# A nanobody against ATP:cob(I)alamin adenosyltransferase

Our target is a bacterial ATP:cob(I)alamin adenosyltransferase.

Target sequence: MDLLATAKALAERVEAEAARVKVPVAVSVMDVHGNLILQHRMNDAPLFALEISERKAYTSALIKVRTADLLPLVQPGQDLFPLLTLACGRFTAMGGGVPIRESGQVVAGLGVSGGATTQEDMAIVDAVVT

Starting nanobody, numbered sequentially along the chain: QVQLQESGGGLVQAGGSLRLSCAVSGSIASEYNIGWYRQAPGKQREFVASIDRDGSTKYRDSVKGRFTISRDNAKNTVYLQMNSLKPEDTAVYYCNAFNFSIGDGFYLPLYWGQGTQVTVSS

This is the structural model for those sequences.
């Protein structure tokens, strides 16, 4: 697989959807080893969205789940609450990160951030990967 | 591929009972920490009960004494027996499975079912 070509195509689709719904975002794509492949910030996307999108991509690439799926499990008192401190604090359960699959295997993580809520970020990501 | 299928939801009057089932396919249920979570409209998904690999159970305080989680290894299924149901128990109930010791590196086997609706009328 040409992972860079895949990342470019994903970023273009994210940015098109973000433009359609008028929510400027940052998009990050990481490989399953936690290496950044591509990162874009749309004009007017908040600067902090770069870091957040990267953490969403990192989490979904390494843990291989939608970042939102972790949220109930990382609440105080839950078994995975300590997950938030692993990898020097790079994991996040904020919605907007999803694994990218090729032939049933996770090959990358995609993260999107910049909406007023994580629900806006999730909507953009879900429109692109479904 | 591991899949979780919930069943047993429905409409029941306050004080009634339901038993939810979480059927596990593609792996052995006893190799996972398996739990029930619920989500009411407009609220975050919240913990209800869990059973770990050793059979130890945990419960949310508000359901302790009313709900019982159990595992049937022969049927590869985890159950949630819900007694003395109250209107505030109304939610979509989700089954979850995860296991740290099966993961490779940061990979954490983690699965959610599609959910089953429980509605408790007053």
């Amino acid at each position: 697989m040409d992972l860079l070509a895949t990342a470019k195509a994903l970023a273009e689709r994210v940015e098109a959807e973000a433009a359609r719904v008028k929510v400027p975002v940052a998009v990050s794509v990481m490989d399953v080893h936690g290496n950044l492949i591509l990162q874009h910030r749309m004009n007017d996307a908040p600067l902090f969205a770069l870091e957040i999108s990267e953490r969403k991509a990192y989490t979904s690439a390494l843990i291989k789940v939608r970042t939102a799926d972790l949220l109930p499990l990382v609440q105080p008192g839950q078994d995975l609450f300590p997950l938030l401190t692993l990898a020097c604090g790079r994991f996040t359960a904020m919605g907007g990160g999803v694994p990218i699959r090729e032939s049933g295997q996770v090959v990358a993580g995609l993260g999107v951030s910049g909406g007023a809520t994580t629900q806006e970020d999730m909507a953009i990501v879900d429109a692109v990967v479904t | 591929q591991v899949q979780l299928q919930e069943s047993g939801g429905g409409l029941v009057q306050a004080g009634g009972s339901l038993r939810l089932s979480c059927a596990v396919s593609g792996s052995i249920a006893s190799e996972y920490n398996i739990g029930w979570y619920r989500q009411a409209p407009g609220k975050q998904r919240e913990f209800v009960a869990s059973i770990d690999r050793d059979g130890s159970t945990k419960y949310r305080d508000s359901v302790k004494g009313r709900f019982t989680i159990s595992r049937d290894n022969a049927k590869n299924t985890v159950y949630l027996q819900m007694n003395s149901l109250k209107p505030e128990d109304t939610a979509v109930y989700y089954c979850n499975a995860f296991n740290f010791s099966i993961g490779d590196g940061f990979y954490l086997p983690l699965y959610w079912g599609q959910g089953t609706q429980v509605t408790v009328s007053s």

Every structure and binding outcome here is computed, not measured.

## CDR3 and its hydrophobic neighbors

We begin with N96H+F106P+Y107F, which is a large predicted loss for binding. In the starting design, these CDR3 residues all touch the target: N96 against L73, F106 against L62, A87 and F91, and Y107 against K64. The variant cannot be placed reliably, so we cannot single out a culprit.

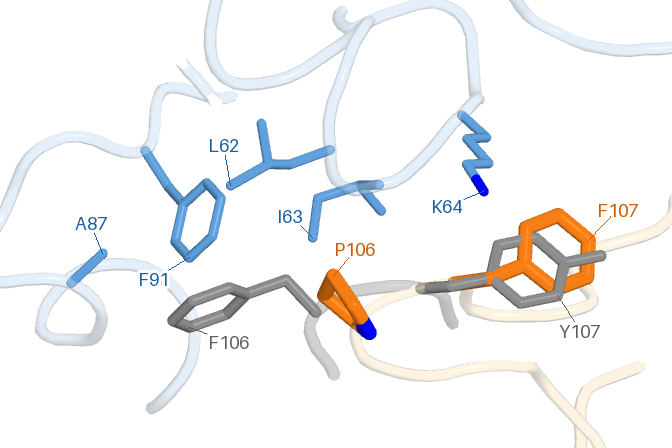
F106P and Y107F near the target's L62, K64 and F91, with old side chains gray, new ones orange and target residues blue. Only one of the repeated predictions is pictured each time, with dashes for its possible hydrogen bonds; only those that persist from model to model count as bonds in the text.

Against the target, F98N+Y107F+L108H is predicted to perform worse than the start. The binder's F98 and L108 both lie against the target's L80, and polar side chains may suit that leucine poorly. With the new pose uncertain, that is only an inference.

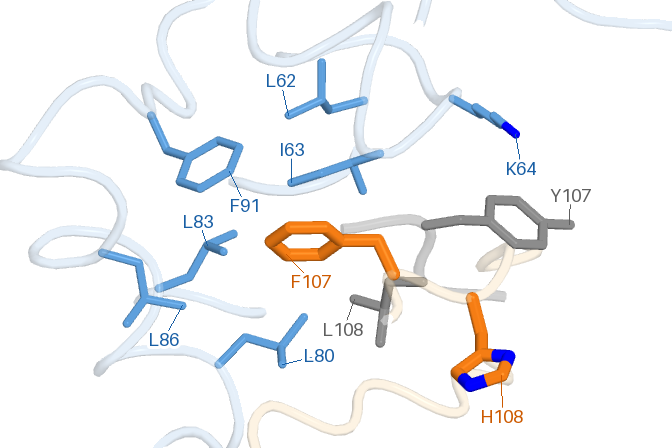
Y107F and L108H near the target's I63, K64 and L80.

Next we assess N33R+F100H, and the modelled binder outperforms the start. In CDR1, N33 only grazes the target's D79, whereas the longer, positive arginine forms a salt bridge with it. H100 gives up the phenylalanine's packing on target L80, while the binder's L108 and L110 lose touch with target L80 and V65, respectively. The salt bridge is a plausible source of the gain, though neither replacement is tested alone. This becomes our working design.

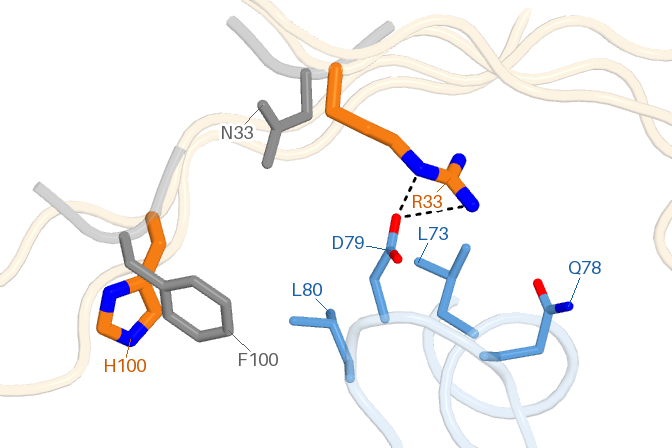
N33R and F100H beside the target's D79 and L80.

## Around the target's L73 and D79

What does F98L do to predicted binding? It reduces it. The binder's F98 spans the target's L73, D79 and L80, and the smaller leucine no longer reaches L73. Binder L108 regains target L80, but N96 loses target L73, and K58 in CDR2 loses its salt bridge to D79. The ring seems to support its neighbors here, so we keep it.

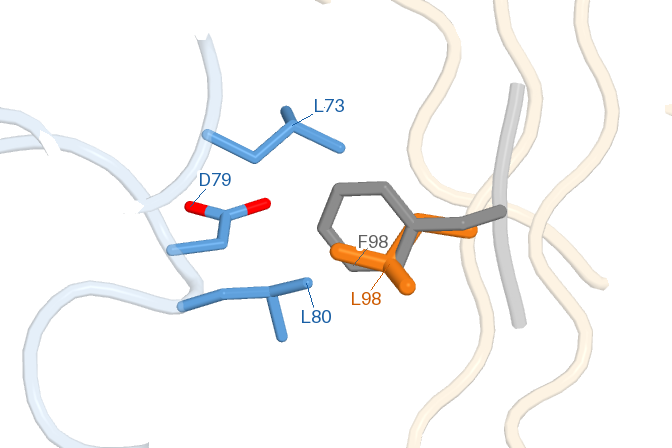
F98L with the target's L73, D79 and L80.

R33Y+K58N+F106M renders the binder far less sticky in the prediction, and no dependable pose emerges. It removes the positive charges that pair with the target's D79, along with the ring now resting on target L62, L86 and F91. Either loss could matter.

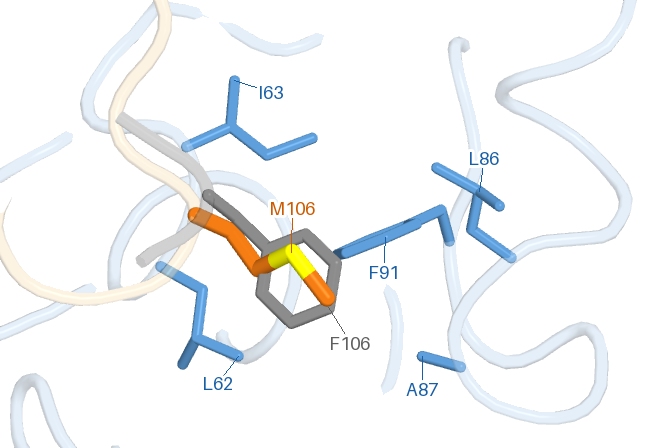
F106M near the target's L62, L86 and F91.

N96Q+F98L is a predicted loss for binding. Glutamine keeps position 96 against the target's L73, but L98 again falls short of it, and the binder's K58 again loses its salt bridge. The longer amide does not rescue the leucine replacement.

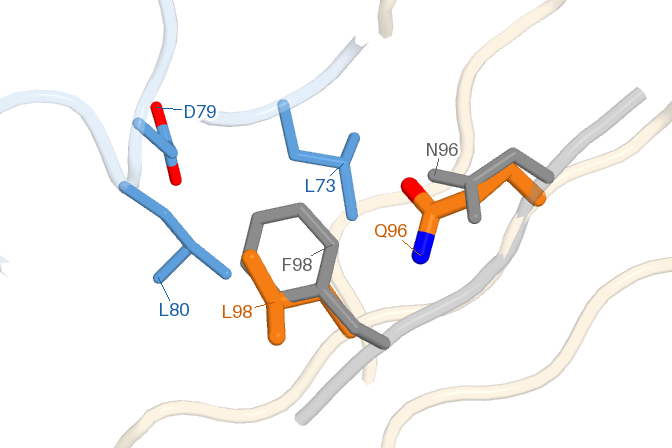
F98L and N96Q with the target's L73, D79 and L80.

## Along CDR3

The F106L variant is predicted to perform far worse than the working design. Leucine holds on to the target's L62 but lets go of L86 and F91. Hydrophobicity alone is apparently not enough, and the breadth of the ring may matter in this pose.

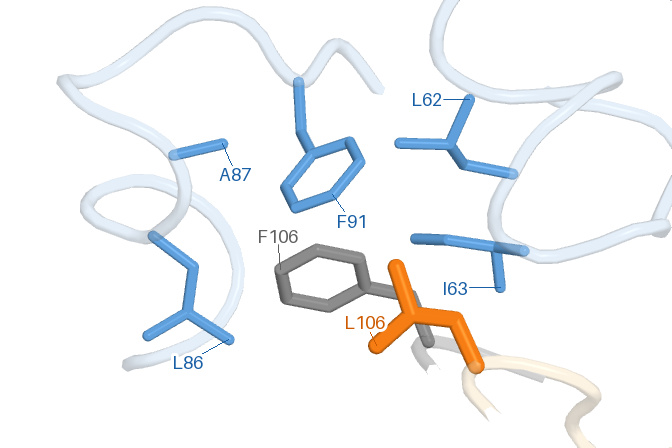
F106L near the target's L62, L86 and F91.

With N96D+Y107L+L108M, the modelled binder badly underperforms the working design and has no clear placement. Beforehand, the binder's L108 packs against the target's I63 and shares a backbone hydrogen bond with it, while Y107 rests on target K64. Both side chains change, and a charge arrives at position 96, next to the target's nonpolar L73. We cannot separate these effects.

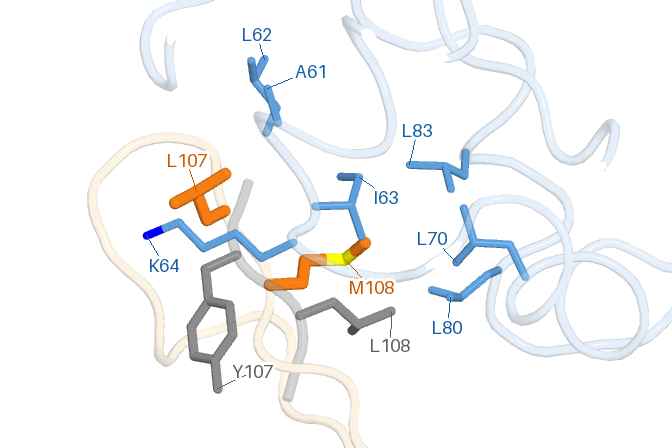
L108M and Y107L near the target's I63, K64 and L80.

What F98I+L110A does to predicted binding is reduce it sharply. Both original side chains touch the target's L73, and both replacements are smaller. They may leave that leucine poorly covered, although the variant's pose is too uncertain to tell.

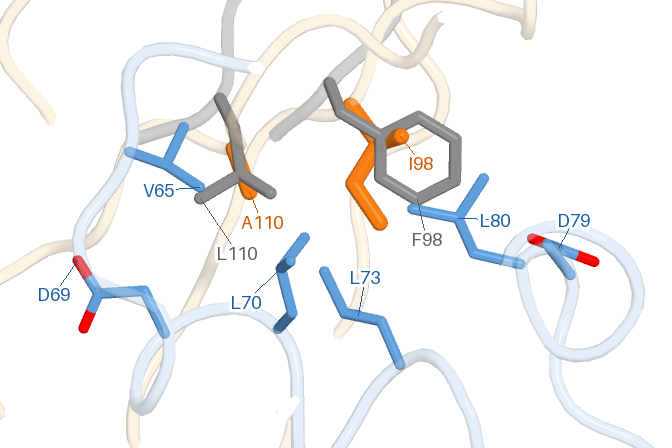
F98I and L110A laid onto the earlier design's pose, near the target's L73, D79 and L80.

L108Y makes the binder much less sticky, by prediction, again without a trustworthy pose. This replacement stands alone, so position 108 is itself sensitive. A bulky tyrosine may not fit where leucine sits against the target's I63.

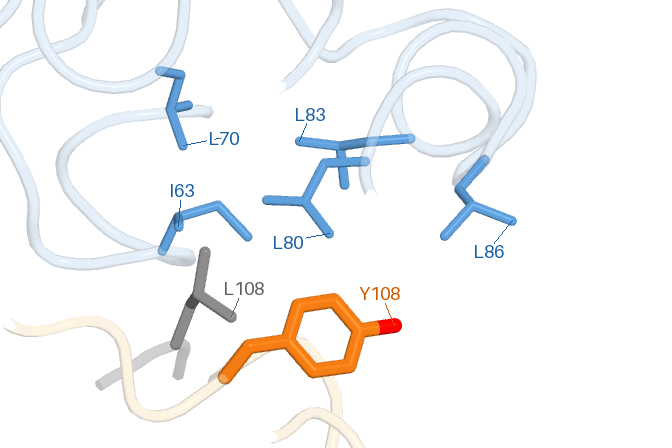
L108Y near the target's I63, L70 and L80.

Y107W is a large predicted loss. The tyrosine lies along the target's K64, while tryptophan finds no lasting partner. Binder L110 regains target V65, which evidently does not compensate. A larger ring need not make more contact.

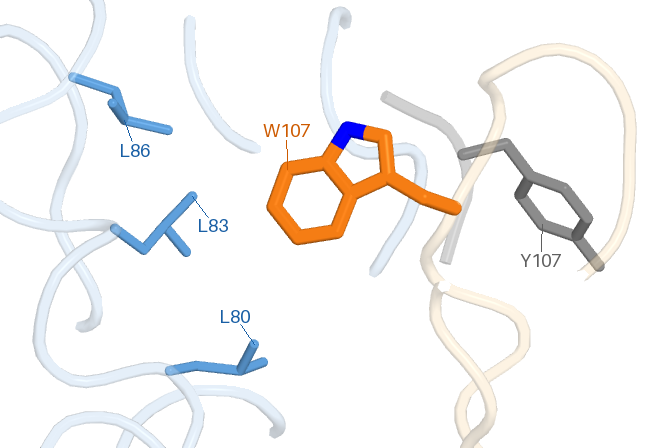
Y107W with the old binder laid onto the new pose, near the target's L80, L83 and L86.

Against the target, R33F+N96D+F106R is expected to do far worse than the working design. It removes the arginine paired with target D79 and puts charges at positions that face hydrophobic residues. Each looks like a poor match, but we have no reliable pose to check.

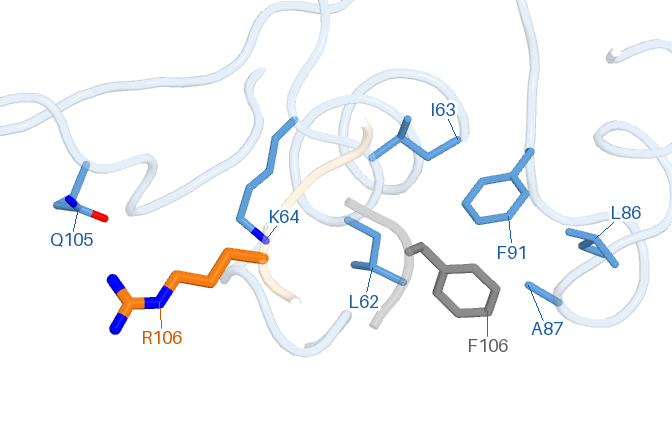
F106R laid onto the earlier design's pose, near the target's L62, L86 and F91.

When we assess N96L, the binder falls far below the working design in predicted binding, and its placement becomes uncertain. The binder's N96 touches the target's L73, so leucine might seem a natural partner. The contacts do not explain this result.

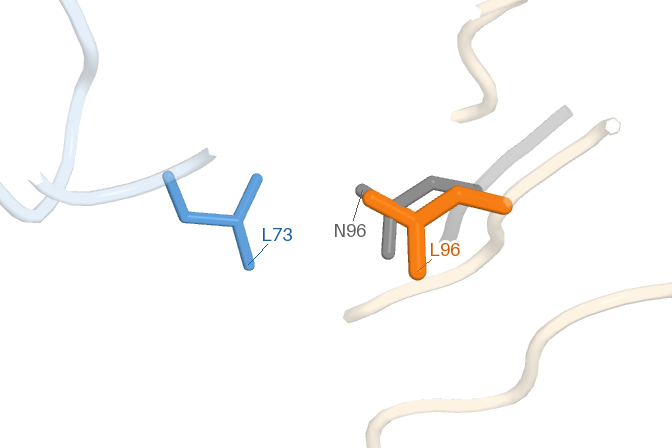
N96L beside the target's L73.

F106N reduces predicted binding. Asparagine leaves the target's L62, L86 and F91 and merely brushes K64. The loop's contacts rearrange: the binder's G105 backbone hydrogen-bonds to target K64, Y107 moves from K64 to I63, and F98 loses target L73. Losing the ring again appears costly, though less so than with leucine, perhaps because of this adjustment. Our working design still carries only N33R+F100H.

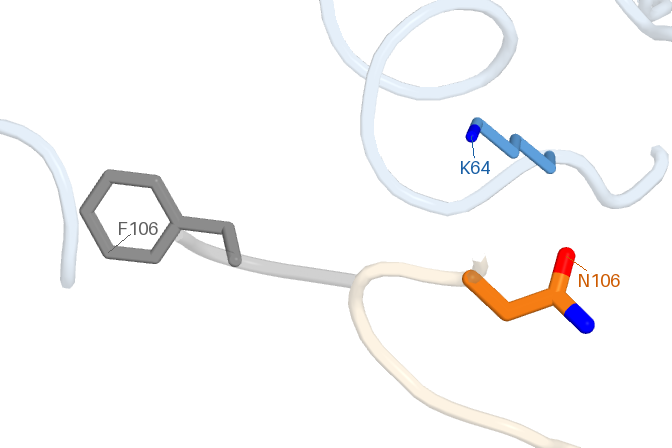
F106N with the old binder laid onto the new pose, near the target's K64.

## CDR2 and CDR3 around the target's D79 and L80

D52R renders the binder stickier in the prediction. The aspartate in CDR2 has no consistent contact with the target, whereas arginine forms a salt bridge to target D79. Reversing the charge may also relieve repulsion between the aspartates. Here the credit belongs to a single replacement, and it joins the working design.

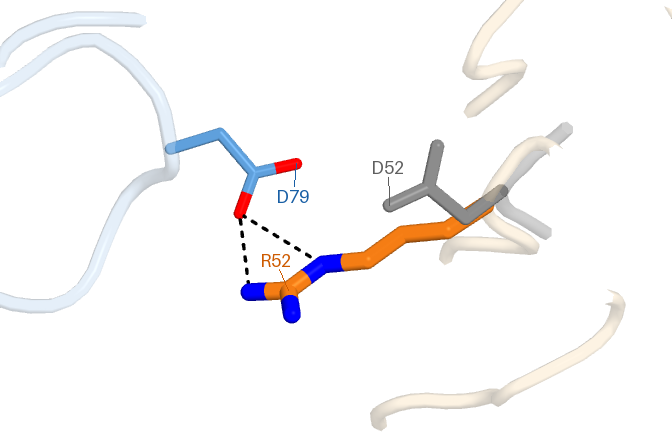
D52R with the target's D79.

R33H+R52N+F106W is a large predicted loss for binding. Tryptophan keeps the target's L62 and F91 and adds L86 and A87, but neither H33 nor N52 maintains the salt bridge to target D79. Extra packing apparently cannot make up for those charges, though tryptophan is not tested alone.

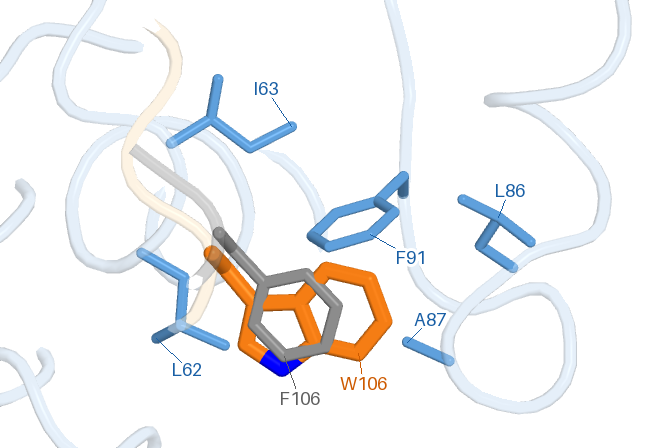
F106W near the target's L62, L86, A87 and F91.

The F98L+I102L+P109E variant is predicted to perform better than the working design. The binder's I102 has no stable contact, but L102 settles against the target's L80, P82, L83 and L86. L98 again gives up target L73, as does N96, and E109 stays as unengaged as the proline was. Binder F106 leaves target L62 and F91 for L83, H100 picks up L80, and R33 adds packing on D79. Since F98L alone is unfavorable in an earlier background, the new packing at 102 is a likely explanation, but no variant isolates it. We carry all three replacements forward.

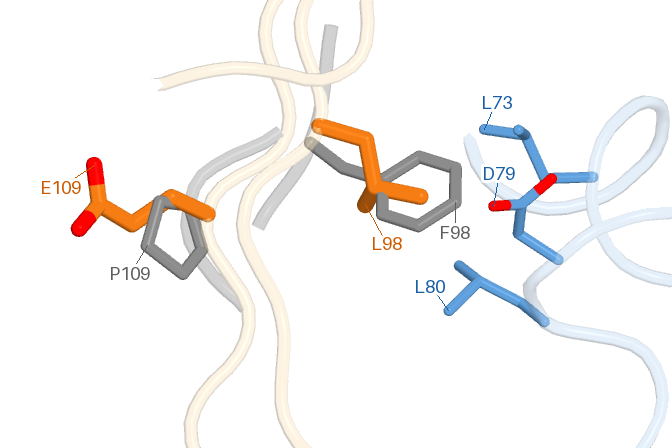
F98L and P109E, with the target's L73, D79 and L80.

## What the target asks of a binder

The best design overall carries N33R+D52R+F98L+F100H+I102L+P109E. It is predicted to bind far better than the start, with a confidently modelled interface.

Final sequence: QVQLQESGGGLVQAGGSLRLSCAVSGSIASEYRIGWYRQAPGKQREFVASIRRDGSTKYRDSVKGRFTISRDNAKNTVYLQMNSLKPEDTAVYYCNALNHSLGDGFYLELYWGQGTQVTVSS

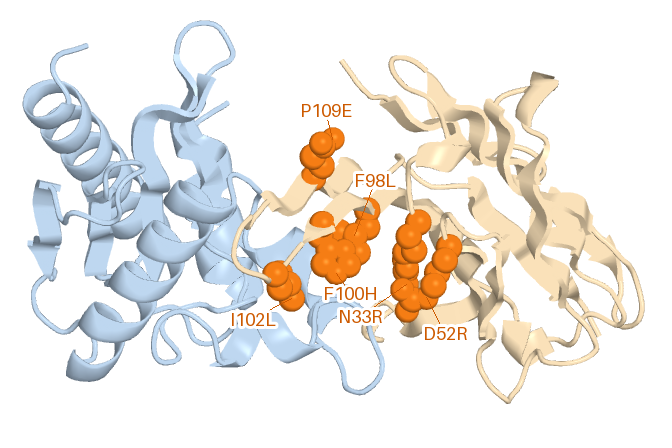
The final complex, with the target pale blue, the binder pale orange and side chains that differ from the start as orange spheres.

The predictions favor long, positive side chains around the target's loop residue D79, supplied here by the binder's R33 and R52. K58 sits nearby and ends up hydrogen-bonding to the backbone of target G77.

They also favor hydrophobic cover for the neighboring surface. The binder's L98, H100, L102 and L108 gather around target L80, with L102 extending to P82, L83 and L86. F106 and L108 meet target I63, and L110 meets D69 and L73.

The binder's framework contributes too, though it is never varied. Y37, R45 and W112 meet the target's helical P72, Y37 and F47 hold Q78, and W112 hydrogen-bonds to the backbone of D69.

What the predictions disfavor is stripping the charges that face D79, trading the binder's F106 for leucine or asparagine, enlarging the side chains at 107 or 108, and putting leucine at 96. Position 98 depends on context: phenylalanine is preferred in the direct comparison, and leucine appears in an improved design only alongside I102L+P109E.